User: The target is a terminase from Bacillota: MSKGNQYWNGSNGNIWVNDSEWDKVKSFEVKMVIEWEDVPNGMTTDRVLLGYGYEGSFSYRKSDKNYNKAIDLLFAEYVAGRVPDVTIIGKAFNRATGKTQRIKVTNITFDELALQSWEEKSVGEVEMPFKASEVEILQ

The starting nanobody, numbered sequentially along its chain: QVQLVESGGGLVQAGGSLRLSCAASGSILIFISMGWYRQAPGKQRELVAAISNKGKTIYADSVKGRFTLSRDNAKNTVYLQMNSLKPEDTAVYYCNVRRGSKYWGQGTQVTVSS

Predicted complex (target, then binder):
């Protein structure tokens, strides 16, 4: 079984920004992203592991007071030259192992294109793509 | 849009040293892999060294002990210190960074004379 294809689907997680809990996320997904290099070895090809990380998305139920505040905070931190500490914790089903686990996703960041996609979502639900560096199994 | 700026190549005598650098701009993205490849005339491009976002390094056997790779995430820059250079290290060296997409520098020539 390849450990490089880990993939979690979760619901009802909580999100923190700089140790302050902001809200609940309706759903989230996180997958392991692995970088390989193929190196010829005679008649076969070896794969050299270059590294790994995580990426995913979460959905967030828009409300007047919560949605705009979360976006404004993230934007203000980035403009100030700070990268806020963003974390999601929740129960998630691991598609690779068939186990349900409580996971902690840390060092969540958003690229420029992810910030633009927030404006394209319909009322009621916002999907926010992200990158992350760590997933920790809690229980 | 990611842009890669390479520097540090040149001509050096055997036994000498060079330090290559590659700065990625246009994104705050933390790349999963940053590193260097090289291609000598008539040969296939080969991995020289790569360093992961977790600090793990990989070196080609031919450069182990002579080359040291490091990265500075705050500057989004990767460095290759090349010591004890040999004529067989002569090649165009290409910066490579990866996170899903692969980004390549334009290459910098390293020439090691005997």
């Amino acid at each position: 079984m390849s450990k490089g294809n880990q993939y979690w689907n979760g619901s009802n997680g909580n999100i923190w920004v700089n140790d302050s809990e902001w809200d609940k996320v309706k759903s989230f997904e996180v997958k392991m992203v692995i970088e390989w290099e193929d190196v010829p070895n005679g008649m076969t090809t070896d794969r050299v592991l270059l590294g790994y990380g995580y990426e995913g998305s979460f959905s967030y139920r828009k409300s007047d007071k919560n949605y705009n505040k979360a976006i404004d905070l993230l934007f203000a931190e980035y403009v100030a030259g700070r990268v806020p500490d963003v974390t999601i914790i929740g129960k998630a089903f691991n598609r690779a192992t068939g186990k349900t686990q409580r996971i902690k996703v840390t060092n969540i960041t958003f690229d420029e294109l992810a910030l633009q996609s927030w404006e394209e979502k319909s009322v009621g639900e916002v999907e926010m793509p992200f990158k992350a560096s760590e997933v920790e199994i809690l229980q | 849009q990611v842009q890669l700026v390479e520097s540090g190549g040149g001509l050096v005598q055997a036994g000498g040293s060079l330090r290559l650098s590659c700065a990625a701009s246009g994104s705050i993205l933390i790349f999963i892999s940053m590193g260097w490849y090289r291609q000598a005339p008539g040969k296939q491009r080969e991995l020289v060294a790569a360093i992961s976002n977790k600090g793990k390094t990989i070196y080609a056997d031919s450069v182990k002990g002579r080359f040291t790779l490091s990265r500075d995430n705050a500057k989004n820059t990767v460095y290759l210190q090349m010591n004890s250079l040999k004529p067989e290290d002569t090649a165009v060296y290409y910066c490579n960074v990866r996170r899903g997409s692969k980004y390549w520098g334009q290459g910098t020539q390293v020439t090691v004379s005997s």

Model: All structures and outcomes here are model predictions, with no experimental testing behind them.

User: The binder's Gly26 in CDR1 has no steady target contact, while Gly100 in CDR3 hydrogen-bonds through its backbone to the target's Glu35. Do G26Q and G100D together leave binding intact?

Model: No, predicted binding is severely impaired, and no reliable complex emerges. Aspartate may repel Glu35, though either change could be responsible.

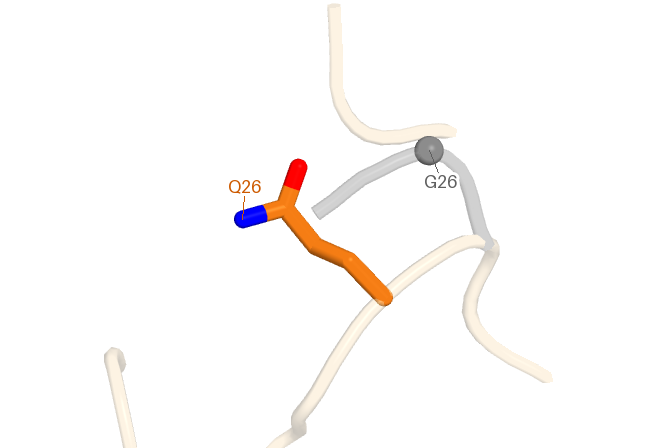
G26Q overlaid on the starting pose, with no target residue nearby; close-ups show old side chains gray, new ones orange and target residues blue. Here and below, any dashes link polar atoms that lie close in one sampled model; the text follows the consensus of the predictions, so the two can differ.

User: Ile28 in CDR1 grazes the target's Phe110. Can I order I28T with G100S without worrying about losing binding?

Model: No, predicted binding drops sharply, with no dependable placement. Even serine may be too large at binder position 100, but this pair cannot establish that.

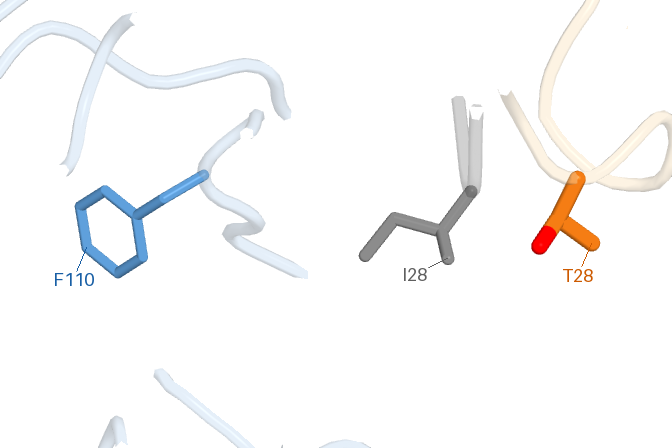
I28T overlaid beside target Phe110.

User: The binder's Ser33 rests against target Leu50, and its Ser52 in CDR2 brushes target Leu50 and Gly51. How would S33I, S52K and G100I change the interaction?

Model: They are predicted to weaken it greatly, leaving its geometry uncertain. Three larger side chains may crowd a close fit.

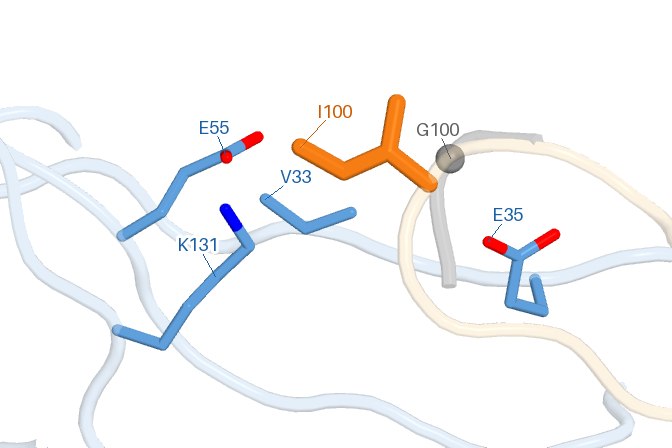
G100I overlaid among target Val33, Glu35, Glu55 and Lys131.

User: Leu29 in CDR1 lies against the target's Lys131. Does L29F strengthen the binder's hold?

Model: No, modelled binding gets much weaker, and the mutant finds no convincing position. A rigid, wholly nonpolar ring may suit this charged patch poorly in the starting design.

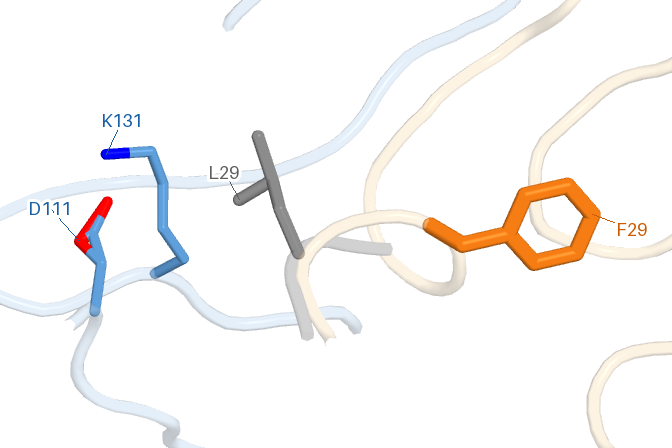
L29F overlaid near target Asp111 and Lys131.

User: Do G26D, I28K and S33N leave binding intact? They replace the binder's noncontacting glycine and its contacts with target Phe110 and Leu50.

Model: No, the prediction is far worse, with no trustworthy arrangement. Polar asparagine may be a poor neighbor for Leu50, though the added charges could also matter.

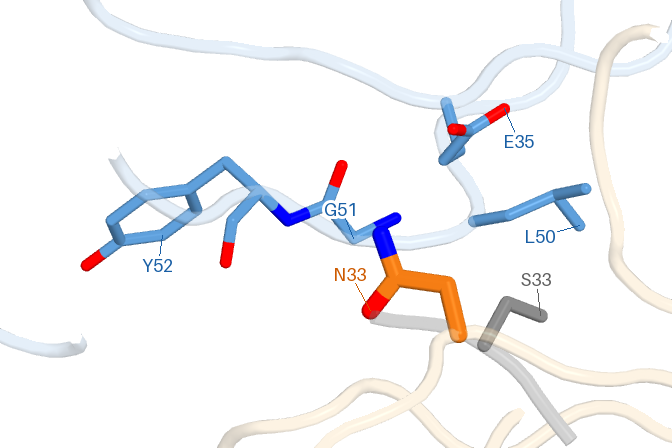
S33N overlaid near target Glu35, Leu50, Gly51 and Tyr52.

User: In CDR2, Asn53 hydrogen-bonds to the backbone of target Tyr52, and Ile58 touches target Val48 and Leu50. Can I safely order N53R, I58N and G100P?

Model: No, binding is expected to fall steeply, and the pose is unresolved. Proline lacks a backbone NH and asparagine gives up hydrophobic surface, but no single cause is isolated.

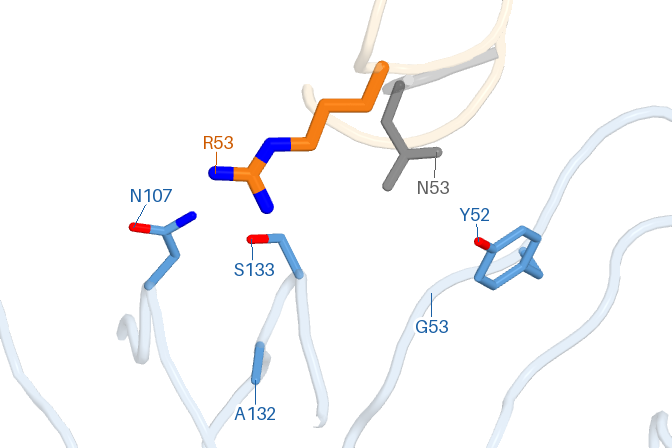
N53R overlaid near target Tyr52, Gly53 and Ser133.

User: Arg99 in CDR3 touches target Lys131 and hydrogen-bonds to the backbones of target Tyr54 and Ala132. Thr57 in CDR2 has no steady contact. How would L29Y, T57I and R99F change the interaction?

Model: They are predicted to strengthen it, making this the best design so far. The binder's Tyr29 meets target Asp111 and Lys131, hydrogen-bonding to the aspartate. Its Phe99 covers target Val33, Gly53, Tyr54 and Lys131, while its Ile57 stays out of contact.

Elsewhere, binder Ser52 gains packing and a backbone hydrogen bond with target Leu50, binder Leu47 reaches target Glu37, and binder Arg98 leaves Leu50. Aromatic packing plausibly contributes, but the three changes share the credit.

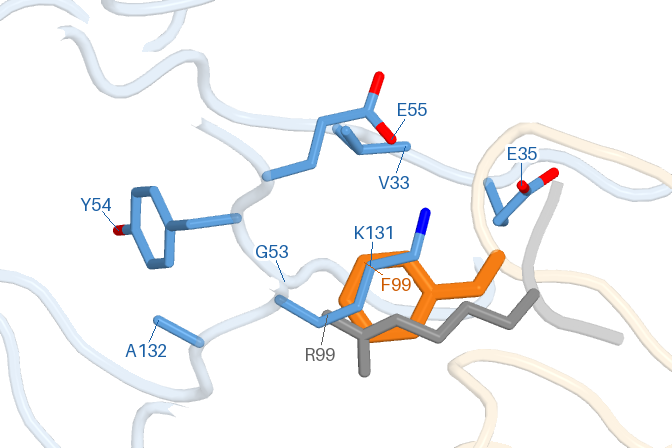
R99F among target Val33, Gly53, Tyr54 and Lys131.

User: With those carried forward, does A50Y strengthen the hold? The binder's Ala50 in CDR2 only skims target Leu50.

Model: No, computed binding is much weaker, with no settled pose. There is probably too little room for a ring.

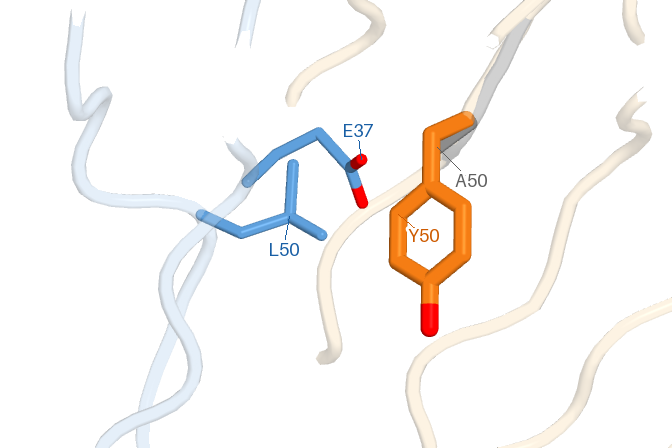
A50Y overlaid near target Glu37 and Leu50.

User: Does F99L, replacing the ring that covers target Val33, Gly53, Tyr54 and Lys131, leave binding intact?

Model: No, it badly impairs predicted binding, and the placement becomes unreliable. Leucine is hydrophobic too, so the ring's reach and flat shape probably matter.

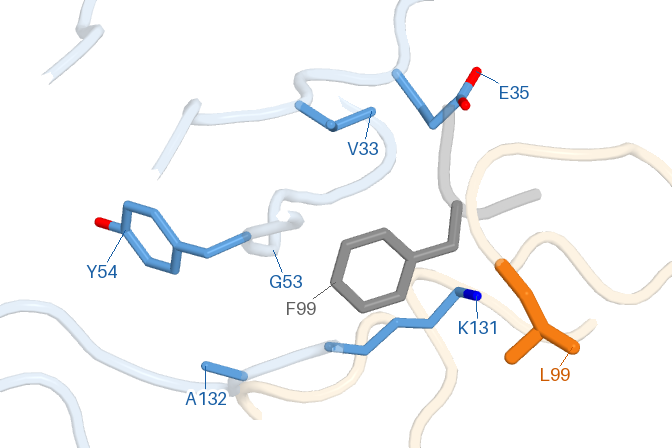
F99L beside target Val33, Gly53, Tyr54 and Lys131.

User: Can I order G100R alone without losing binding? The glycine still has its backbone bond to target Glu35.

Model: No, predicted binding plunges, and no credible complex forms. Even a charge complementary to Glu35 is not tolerated, suggesting that this position needs glycine's small size or backbone flexibility.

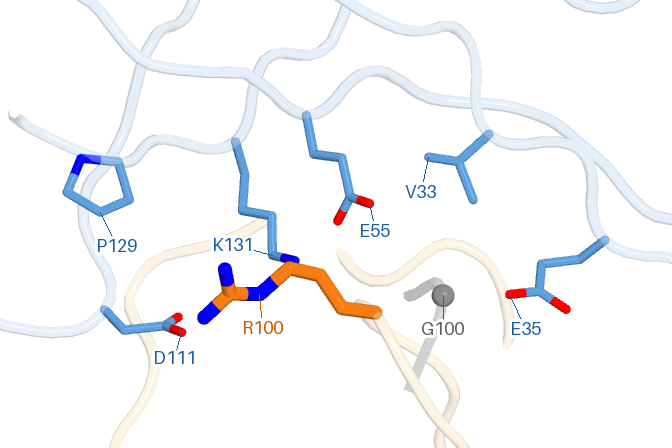
G100R overlaid near target Val33, Glu35, Glu55 and Lys131.

User: How would reverting with Y29L change the interaction? The tyrosine contacts target Asp111 and Lys131.

Model: It would weaken it greatly in the model, leaving no clear pose. Tyr29 therefore matters in this binder, perhaps because it offers a broad ring with a polar tip to charged neighbors.

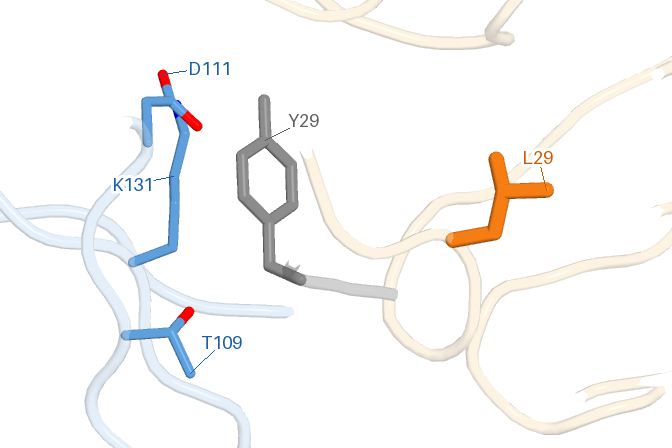
Y29L overlaid near target Thr109, Asp111 and Lys131.

User: The binder's Ile28 now touches target Tyr78 and Thr109, while its Asn53 and Gly100 keep their hydrogen bonds. Do I28H, N53M and G100Y strengthen the hold?

Model: No, predicted binding is far weaker, and the arrangement is uncertain. Losing Gly100 could suffice, so this says little about the other changes.

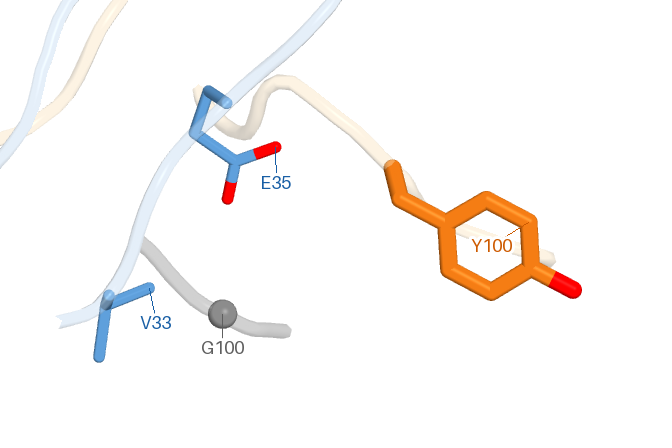
G100Y overlaid near target Val33 and Glu35.

User: Ile32 in CDR1 nestles against target Val33, Glu35, Gly51, Tyr52 and Gly53. Does I32T leave binding intact?

Model: No, it impairs predicted binding. Threonine hydrogen-bonds to Glu35 but keeps only the packing with Tyr52. Despite new contacts from binder Arg98 and Phe99, binder Tyr29 loses its bond to target Asp111, and binder Ser52 lets go of target Leu50. A polar bond apparently cannot replace isoleucine's snug fit.

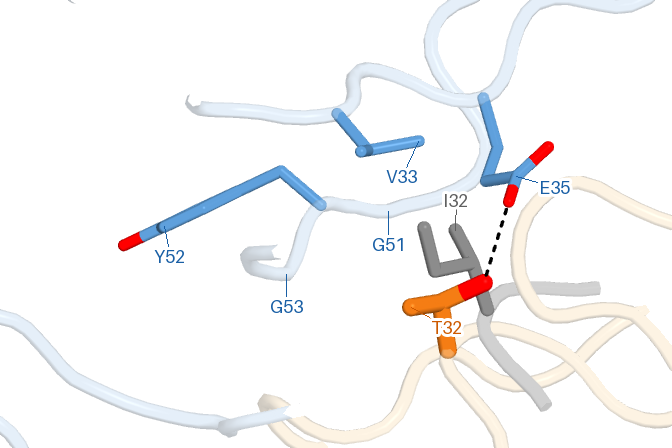
I32T among target Val33, Glu35, Gly51, Tyr52 and Gly53.

User: The binder's Ser33 now only brushes target Leu50. Can I order S33V without worrying about binding?

Model: Yes, predicted binding improves, and this becomes the best design so far. Valine sits against target Glu35 and Leu50, probably filling the space with a compact hydrophobic group. Binder Lys56 reaches Leu50, binder Ile58 reaches target Val39, and binder Arg98 gains a salt bridge to Glu35. The binder's Tyr29 loses its hydrogen bond to target Asp111, so that bond seems dispensable.

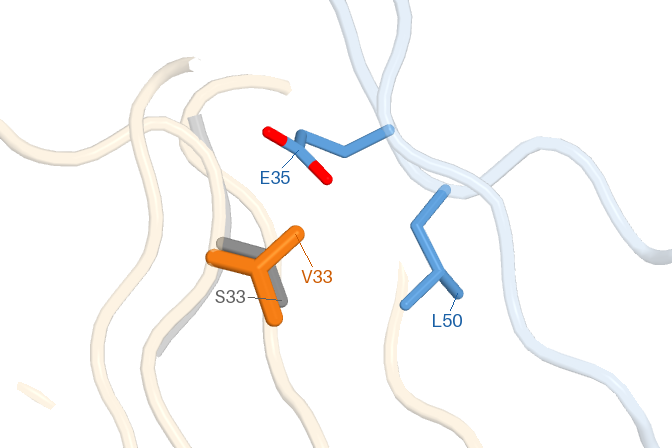
S33V beside target Glu35 and Leu50.

User: Binder Lys54 touches target Tyr52 and pairs with Glu134. Binder Ile58 contacts target Val39, Val48 and Leu50. Binder Arg98 forms salt bridges with target Glu35 and Glu37 and bonds to Trp36's backbone. How would K54N, I58L and R98F change the interaction?

Model: They would greatly weaken the modelled interaction, with no dependable pose. Removing positive charges that face glutamates is a likely cause, though the changes are not separated.

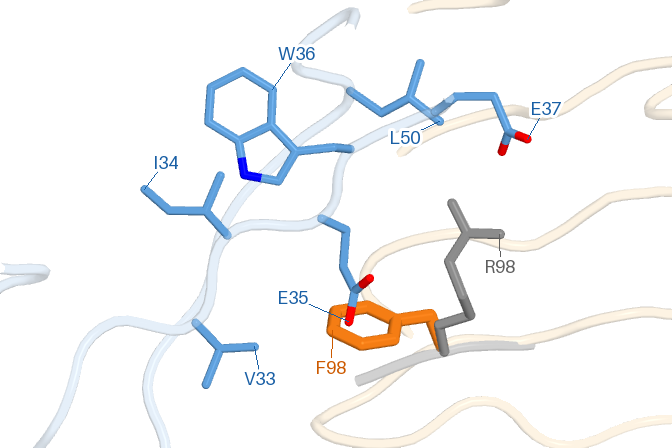
R98F overlaid near target Glu35, Trp36 and Glu37.

User: Binder Ile28 currently touches target Tyr78 and Val83, and binder Lys54 still meets target Tyr52 and Glu134. Do I28N and K54R strengthen the hold?

Model: Yes, predicted binding strengthens, giving a new best design so far. Asparagine keeps the Tyr78 contact and hydrogen-bonds to target Phe110's backbone. Arginine keeps lysine's contacts and adds bonds to the backbones of target Tyr52 and Ser133. Either change, or both, may help by satisfying exposed backbone groups.

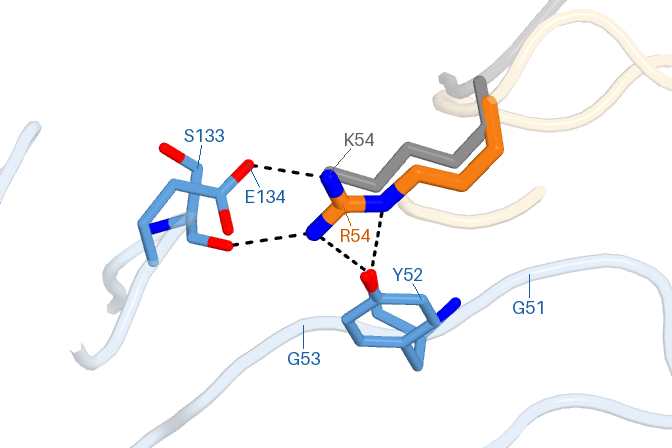
K54R near target Tyr52, Ser133 and Glu134.

User: Binder Tyr29 now lies across target Thr109, Phe110, Asp111 and Lys131, while binder Ser52 touches target Leu50 and bonds to its backbone. Do Y29H and S52V leave binding intact?

Model: No, predicted binding suffers heavily. Histidine keeps those neighbors and hydrogen-bonds to Thr109, but valine only rests on Leu50. Binder Asn53 loses its bond to target Tyr52, and binder Lys56 and Ile58 lose target Leu50 and Val39, respectively. Removing serine's hydroxyl may loosen CDR2, although histidine could contribute.

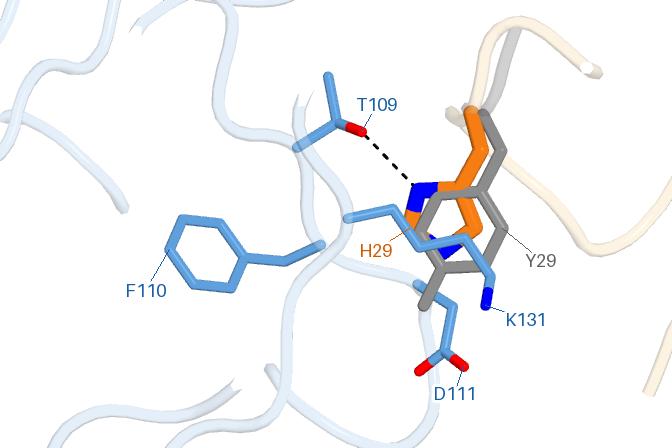
Y29H among target Thr109, Phe110, Asp111 and Lys131.

User: Which design comes out best overall?

Model: The one carrying I28N, L29Y, S33V, K54R, T57I and R99F, predicted to bind far better than the start: QVQLVESGGGLVQAGGSLRLSCAASGSNYIFIVMGWYRQAPGKQRELVAAISNRGKIIYADSVKGRFTLSRDNAKNTVYLQMNSLKPEDTAVYYCNVRFGSKYWGQGTQVTVSS

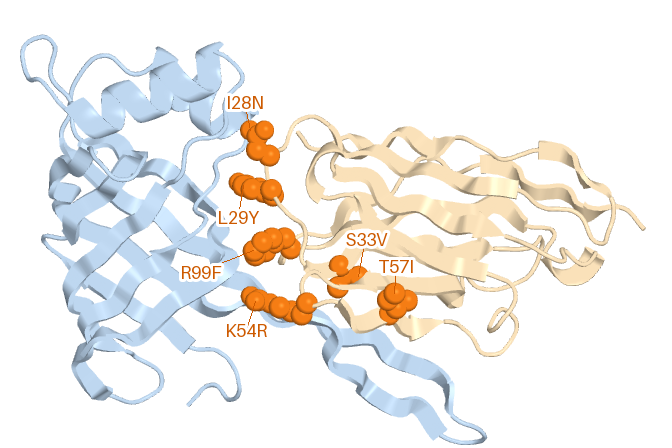
The final complex, with the target pale blue, the binder pale orange and changed side chains as orange spheres.

User: What does this target want from a binder?

Model: The predictions favor hydrophobic packing surrounded by well-placed polar groups. On the binder, Ile32, Val33 and Ile58 cover the target surface around Val33, Val48 and Leu50 to Gly53, while aromatic Tyr29 and Phe99 both meet target Lys131.

Positively charged binder Arg54 and Arg98 pair with target Glu134, Glu35 and Glu37, and the framework's Tyr37 also bonds to Glu37. Small polar binder residues Asn28, Ser52 and Asn53 engage the target's backbone. Support for these charged and polar positions comes from contacts and combined changes, so it is less direct.

The predictions favor keeping binder Gly100, since every mutant replacing it fares far worse. They also argue against bulk at binder position 50, threonine at 32, phenylalanine at 29 in the starting design, and swapping Tyr29 or Phe99 for leucine.